Student: What does this antibody Fv have to hold on to? The target is the acyl carrier protein from Candidatus Firestonebacteria, perhaps only one domain of it. The surface in play joins the start of its chain to a later, lysine-studded helix and some neighbouring loops.

Target sequence: MMIDDLKTVISQTVDMKGKVIKPEIRFVEDLGADYLDMVEVEMAVEDKFNIEILSDKNIVNIKTVADLIKIIKEKKDIQEALV
Starting antibody, heavy and light chains: VH: DVQLKQSGSSLVQPSQSLSVTCTVSGFSLTSYGVHWVRQSPGKGLEWLGVIWYDGSTAYNAAFISRLSITKDNSKSQVFFKMNSLQARDTAIYYCARDPFGSSPIGLMEYWGQGTSVTVSS VL: DIQVTQTPSSLSASLGGKVTITCKTSQDIDEFLAWYQHKPGKGPRLLIHYAQFLQPGIPSRFSGSGSGRDYSFSISNLEPEDIATYYCLQFSSRPTFGGGTKLEIK

In silico complex, binder last:
Amino acid sequence: MMIDDLKTVISQTVDMKGKVIKPEIRFVEDLGADYLDMVEVEMAVEDKFNIEILSDKNIVNIKTVADLIKIIKEKKDIQEALV
Amino acid sequence: DVQLKQSGSSLVQPSQSLSVTCTVSGFSLTSYGVHWVRQSPGKGLEWLGVIWYDGSTAYNAAFISRLSITKDNSKSQVFFKMNSLQARDTAIYYCARDPFGSSPIGLMEYWGQGTSVTVSS
Amino acid sequence: DIQVTQTPSSLSASLGGKVTITCKTSQDIDEFLAWYQHKPGKGPRLLIHYAQFLQPGIPSRFSGSGSGRDYSFSISNLEPEDIATYYCLQFSSRPTFGGGTKLEIK
């Protein structure tokens, strides 16, 4: 499951604050993530899933774990169609 | 302690409007969205619409012409209004909290007690 | 709009038994699917979110699985309190409930 991989990636880049990773978890409000934290999360996701998502737009617009799941799925679907 | 409390049951004449107030506590309407759902004998649960933390809304296409959801953040109240009610609109109407502030995720974990609405003939 | 087809529309099962309910969607919803229990006179109760995650306080005899367009929900070791109507909800976009499954225990 993609969320199992994301649990690993997020826990290695952001302090979990004692919370369990779920789709509804908010990076800023629940985990206290700042701009640099989100850059690191997106870089780790790029490395884990072999995709390109790091951008100022995505740093601003990815607010929850569910947002991250949706963009990862979208990017992987596009890459699979091109291969 | 998260709570959503709804205004009481209504008896509505055909073609008139329904208004239901959802008063929330234990969270801020500036941080969470609120959905409206109804349960009718013939159709089960139906999603009606949502108002998100920033005041933006989305509605079920079947209801968009007669449905309005607004809120007052300072009073912790969400206002549901539906026009032109008919017998088929007889249902229990619920408000429910979305755990996500900005994404249209639709995950409703906390619910109001429901408002029974009967449209008389 | 995403169409949700929930089957069966009703079930009758014995205490201690197991039932399975399915939801099929018209397009891939990326596991953005929840399962609700609804009893007369009460508001809906969220049981499972994101296809498989039990809400706090929900017994482990409730389970969910699936991916893509095909999702399943099961109740094992059926108890009398499980008499209810069960709904799936896709929430990948504007939410859409399935048609519901009325569970009776004989």

Tutor: Numbering runs sequentially along each chain. The target's helices contribute Met2, Ile3, Asp4, Lys7, Ala66, Asp67, Ile69, Lys70, Lys73, Lys76 and Asp77; its loops add Met1, Ile21, Lys22, Pro23, Glu24, Lys63 and Thr64. That mixes greasy residues with six lysines and four acids. Everything here is computed, not measured: each verdict reflects how well a structure prediction model rates that variant's interface. The starting antibody, our first reference, has no reliable placement on the target, so its contacts can't be read.

Student: The first candidate pairs heavy L107V, in the third heavy loop, with light S92R, in the third light loop. Neither old residue has a readable contact. Would it outcompete the reference?

Tutor: No, plausibly it would lose, so the reference stays. The new residues can't be placed reliably either. Arginine adds positive charge against a lysine-rich surface, which may hurt, but the two changes came together and neither can be blamed alone.

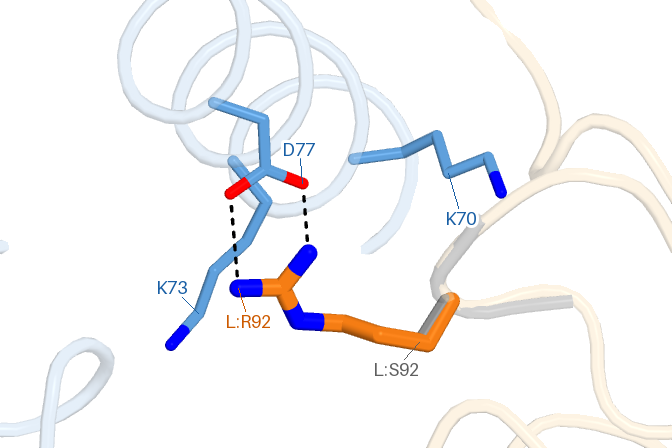
Light S92R near target residues Lys70, Lys73 and Asp77, with the old binder laid onto the new pose; old side chain gray, new one orange, target residues blue. Here and below, any dashes link polar atoms that lie close in one sampled model; only those that persist from model to model count as bonds in the text.

Student: Next, two changes in the second light loop: light Y50F, which only removes a hydroxyl, and light F53M, which swaps a ring for a flexible chain. The old contacts are still unreadable. Does this weaken or strengthen predicted binding?

Tutor: It weakens it, and the reference is unchanged. No dependable contacts appear. Perhaps the lost hydroxyl or the lost ring matters, but the pair doesn't separate them.

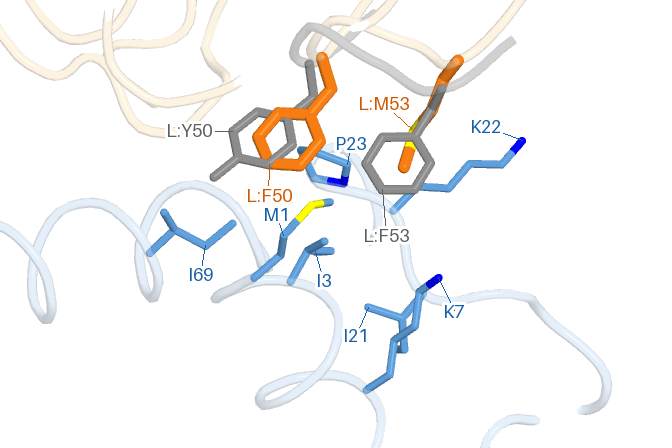
Light Y50F and F53M, with target residues Met1, Ile3, Lys7, Ile21, Lys22, Pro23 and Ile69.

Student: Now heavy F100R, in the third heavy loop, with light F32W, in the first light loop. One aromatic becomes a charge, the other a larger aromatic, and neither starts from a known contact. Would you expect this to help the binder engage the target?

Tutor: No, the prediction is that it hinders engagement, and the reference holds. Neither new side chain has a trustworthy position. A positive charge replacing a greasy ring may suit this lysine-rich surface poorly, though tryptophan could equally be at fault.

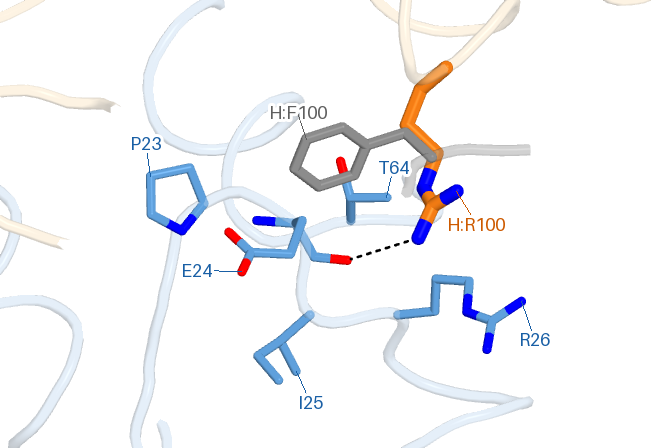
Heavy F100R, with target residues Pro23, Glu24, Ile25, Arg26 and Thr64.

Student: A single change, then: light F53Y, in the second light loop. It keeps the ring and adds a hydroxyl. Phe53 has no readable contact. Does this candidate outcompete the reference?

Tutor: Plausibly not; the two look evenly matched in the prediction, so the reference is kept. Tyr53 isn't reliably placed. Keeping the ring may be why nothing is lost.

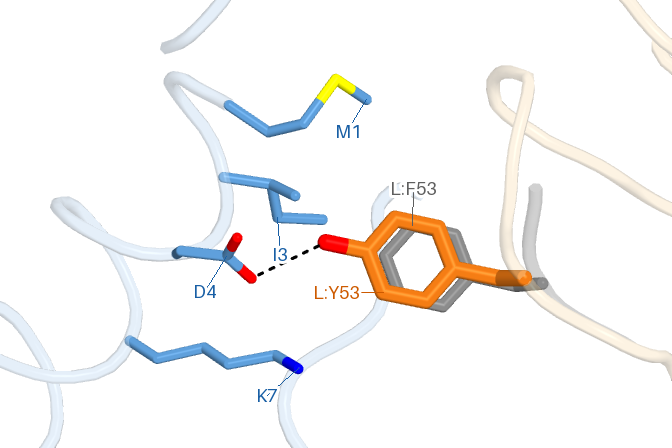
Light F53Y, with target residues Met1, Ile3, Asp4 and Lys7.

Student: Heavy L107P is also alone, near the end of the third heavy loop. Leu107 has no dependable contact to lose. Does proline weaken or strengthen predicted binding?

Tutor: It weakens it, and the reference stands. This time the loss belongs to one change, although no contact explains it. Proline and the valine tried earlier are both smaller than leucine, so leucine's bulk may matter here.

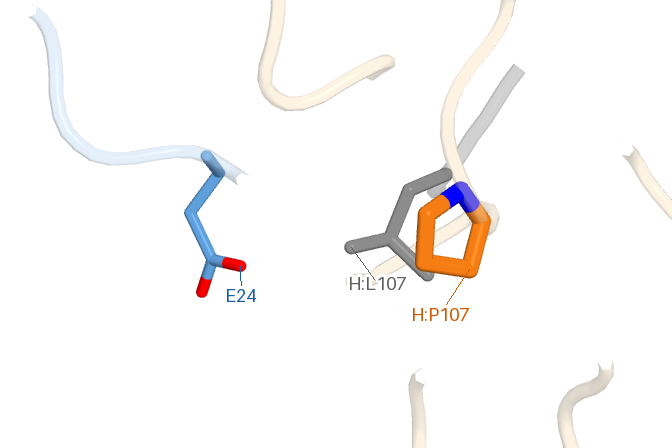
Heavy L107P, with target residue Glu24.

Student: The next candidate carries heavy Y53F, in the second heavy loop, and heavy S102G, in the third. One loses a hydroxyl, the other its whole side chain. Again there are no old contacts to go on. Should it help engagement?

Tutor: No, it is predicted to hinder it, so the reference remains. The new residues can't be placed with confidence. Both changes remove a polar group, which may be the cost, but the contacts don't show which one counts.

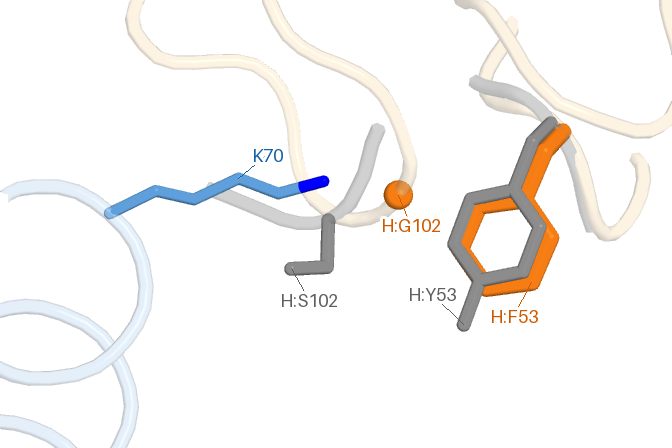
Heavy Y53F and S102G near target residue Lys70, with the old binder laid onto the new pose.

Student: Light Y50G returns to the second light loop and strips Tyr50 to glycine. Its old contacts are unknown. Would this outcompete the reference?

Tutor: No, plausibly it would lose, and the reference is retained. Glycine shows no reliable contact. Because this change stands alone, the loss is its own; the likely reason is that glycine has no side chain to offer a greasy or polar surface.

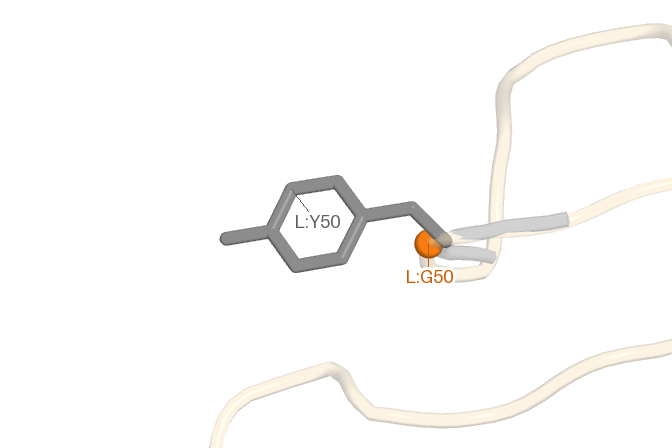
Light Y50G, with the old binder laid onto the new pose and no target residue close enough to be drawn.

Student: Light F53Y comes back, now with light D28N in the first light loop, which removes a negative charge. Neither position has a readable contact beforehand. Is predicted binding weaker or stronger?

Tutor: Neither; it's steady, and the reference doesn't move. The new residues remain unplaced. F53Y alone was also even, so neutralising Asp28 makes no visible difference on top of it. The contacts don't say why.

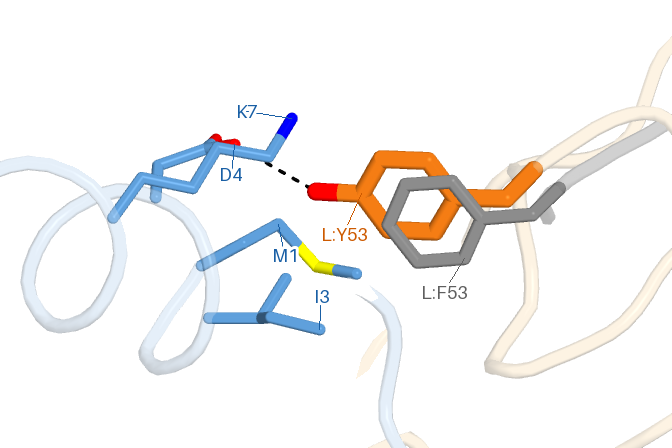
Light F53Y from the paired candidate, with target residues Met1, Ile3, Asp4 and Lys7.

Student: Heavy S102P, in the third heavy loop, now joins light F53S, in the second light loop. Proline is stiffer than serine, and serine far smaller than phenylalanine. The old contacts are unknown. Would you expect this to help?

Tutor: No, it should hinder engagement, by the model's reckoning, and the reference carries on. Neither replacement is confidently placed. Losing the ring at light 53 may be costly, as it may have been with methionine, but S102P could share the blame.

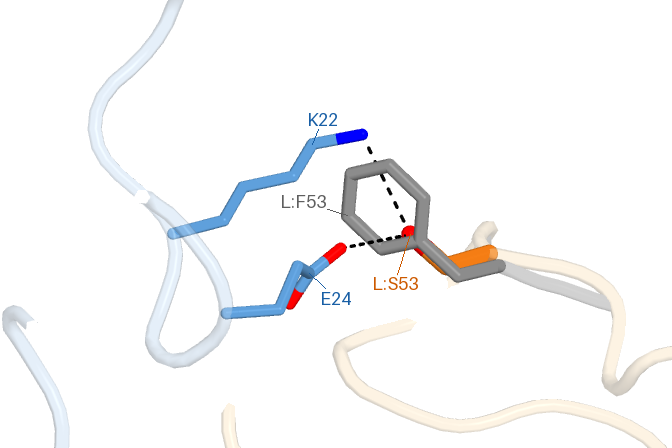
Light F53S near target residues Lys22 and Glu24, with the old binder laid onto the new pose.

Student: Another pair: heavy Y53F, in the second heavy loop, and heavy F100L, in the third. Phe100 stays greasy but loses its ring. There is still nothing readable on the old contacts. Would this candidate outcompete the reference?

Tutor: No, it would plausibly lose, and the reference stays put. No reliable contacts form. Leucine lacks the aromatic face of phenylalanine, a possible reason, yet Y53F has now twice been part of a losing pair.

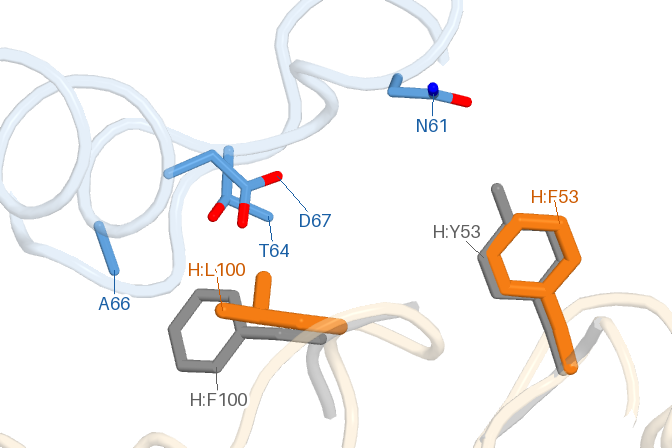
Heavy Y53F and F100L near target residues Asn61, Thr64, Ala66 and Asp67, with the old binder laid onto the new pose.

Student: Heavy I105T makes the third heavy loop more polar, while light Q52Y adds a ring to the second light loop. Neither old residue has a known contact. Does the pair weaken or strengthen predicted binding?

Tutor: Neither; it holds steady, so the reference is kept. Here some contacts can be read: heavy Thr105 just grazes the target's Lys70, and light Tyr52 rests against Met1. One slight touch and one greasy contact apparently aren't enough to shift the balance.

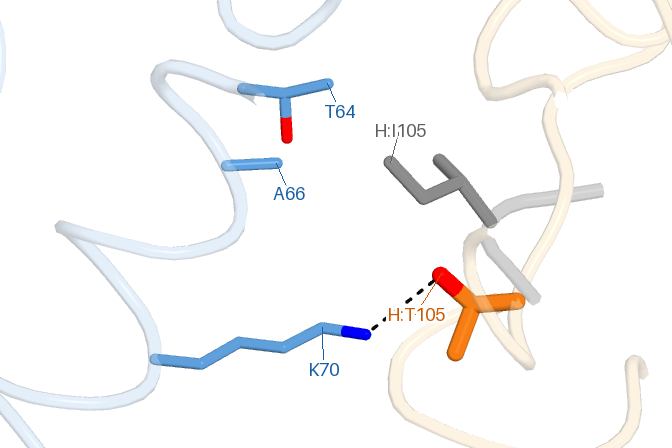
Heavy I105T, with target residues Thr64, Ala66 and Lys70.

Student: Heavy P99K puts a positive charge at the start of the third heavy loop, on its own. Pro99 has no readable contact. Would it help this binder engage the target?

Tutor: Yes, it should help, and the predicted gain is large. This candidate becomes the reference. Heavy Lys99 lies against the target's Glu24 and forms a salt bridge with it; that pairing of opposite charges is the likely reason. Other contacts in the new reference can now be read too.

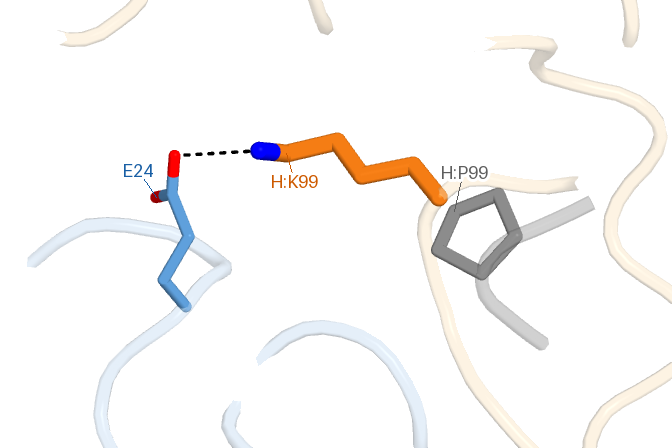
Heavy P99K near target residue Glu24, with the old binder laid onto the new pose.

Student: Then we can say what is at stake. Light Phe32, in the first light loop, sits against Ile69 and Lys73; light Gln52, in the second, only lightly meets Met1, Ile3, Asp4 and Lys7. The candidate makes both acidic, F32E and Q52E. Does it outcompete the reference?

Tutor: No, plausibly it would lose, and the P99K reference stays. Light Glu32 does gain a salt bridge to Lys73, and light Ser92 a hydrogen bond to the same lysine. But Glu52 lies near Asp4, a like charge, and two salt bridges vanish: heavy Lys99 to Glu24 and light Asp30 to Lys76. The new pairing probably doesn't repay those losses.

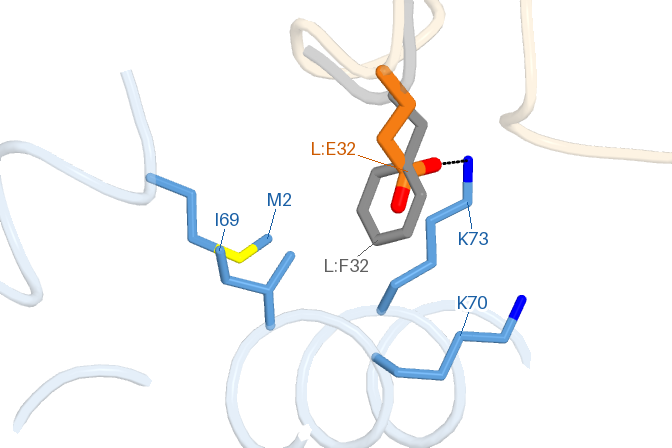
Light F32E, with target residues Met2, Ile69, Lys70 and Lys73.

Student: Heavy F100L reappears, now with light S92Y. In the reference, heavy Phe100 nestles against Pro23, Glu24 and Ala66, while light Ser92 has only a faint contact with Lys73. Is predicted binding weaker or stronger?

Tutor: Weaker, by a large margin, so the reference is untouched. The reliable placement is gone, and neither new residue has a readable contact. Losing the ring at heavy 100 is a plausible cause, but the bulky tyrosine at light 92 can't be excluded.

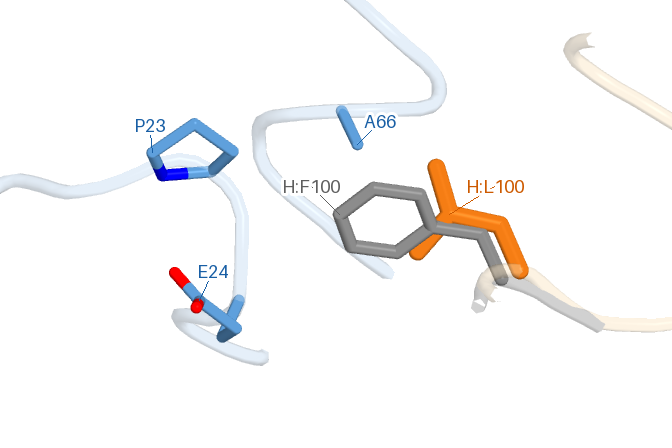
Heavy F100L laid onto the earlier design's pose, with target residues Pro23, Glu24 and Ala66.

Student: Now heavy G101E, in the third heavy loop, comes with light F53Y. Gly101 makes no steady contact; light Phe53 rests on Ile3, Lys22 and Pro23. Should this pair help engagement?

Tutor: Yes, it is predicted to help, and it becomes the reference. Light Tyr53 keeps Lys22 and Pro23 and gains a hydrogen bond to Lys7, while heavy Glu101 only brushes Lys63. The salt bridge from heavy Lys99 to Glu24 is lost, though. The added hydroxyl may account for some of the gain, but the two changes aren't separated.

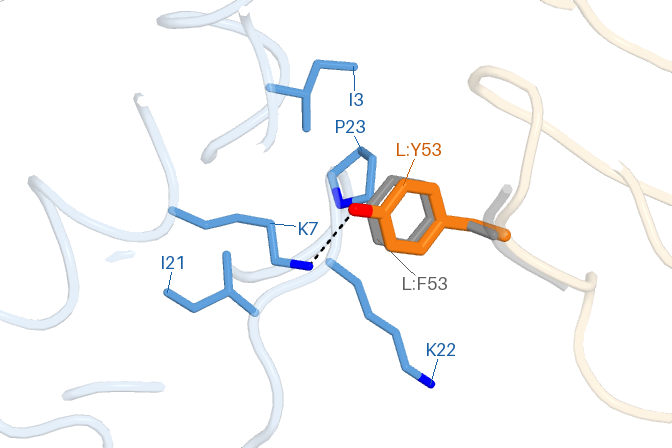
Light F53Y, with target residues Ile3, Lys7, Ile21, Lys22 and Pro23.

Student: Heavy I105T returns alongside light F32I. Heavy Ile105 touches Ala66, and light Phe32 sits on Ile69 and Lys73. Would this candidate outcompete the reference?

Tutor: Yes, plausibly it would, so it takes over as the reference. Light Ile32 keeps both contacts, as a greasy side chain can. Heavy Thr105 has no steady contact, and light Glu31 gains a hydrogen bond to the backbone of Met2. Which change brings the gain is unresolved.

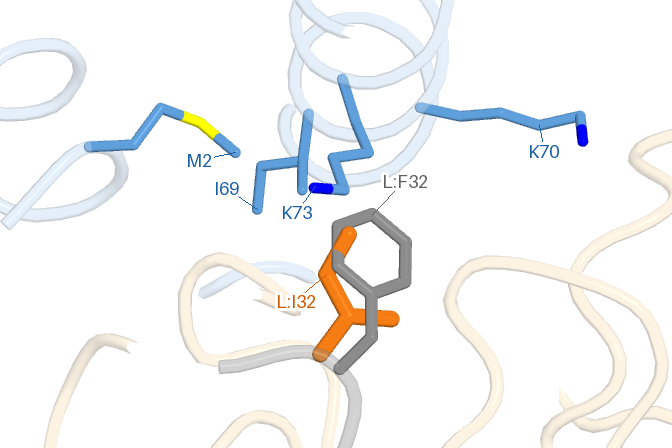
Light F32I, with target residues Met2, Ile69, Lys70 and Lys73.

Student: So which design ends up best overall?

Tutor: That last one. It carries heavy P99K, G101E and I105T with light F32I and F53Y, and is predicted to be far better than the start, with a confident interface.

Best design, heavy and light chains: VH: DVQLKQSGSSLVQPSQSLSVTCTVSGFSLTSYGVHWVRQSPGKGLEWLGVIWYDGSTAYNAAFISRLSITKDNSKSQVFFKMNSLQARDTAIYYCARDKFESSPTGLMEYWGQGTSVTVSS VL: DIQVTQTPSSLSASLGGKVTITCKTSQDIDEILAWYQHKPGKGPRLLIHYAQYLQPGIPSRFSGSGSGRDYSFSISNLEPEDIATYYCLQFSSRPTFGGGTKLEIK

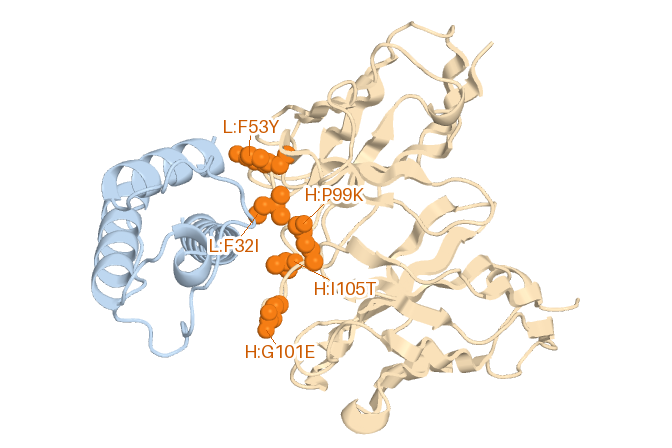
The whole final complex, with the target pale blue, the binder pale orange, and the side chains that differ from the start as orange spheres.

Student: What does this target want from a binder, then?

Tutor: The predictions favor greasy and aromatic contacts framed by well-placed acids. In the heavy chain, Phe100 covers Pro23, Glu24 and Ala66; arginine and leucine both fared worse there, though always with a partner change. Beside it, Ser103 hydrogen-bonds to Asp67, and Pro104 meets Lys70.

In the light chain, Asp30 pairs with Lys73 and Lys76, and Glu31 reaches the backbone of Met2 and Ile3. Position 32 seems to want a greasy side chain of moderate size: isoleucine sits in a winning pair, tryptophan and glutamate in losing ones. Tyr50 meets Ile3, Pro23, Ala66 and Ile69, and is best left alone, since glycine lost by itself. Position 53 favors an aromatic: tyrosine at least matches phenylalanine, while methionine and serine appear only in losing pairs.

Student: And what should be avoided?

Tutor: Adding acids just because lysines are nearby: the pair that placed one near Asp4 lost. Bulk or positive charge at light 92 is also doubtful, as tyrosine and arginine both sat in losing pairs. Heavy Leu107 is worth keeping, since proline lost alone, even though the final pose shows no contact for it. Heavy Lys99 gave the clearest single gain, yet its salt bridge is missing from the final pose, so its continuing role is uncertain. Whether any of these designs really binds remains unknown.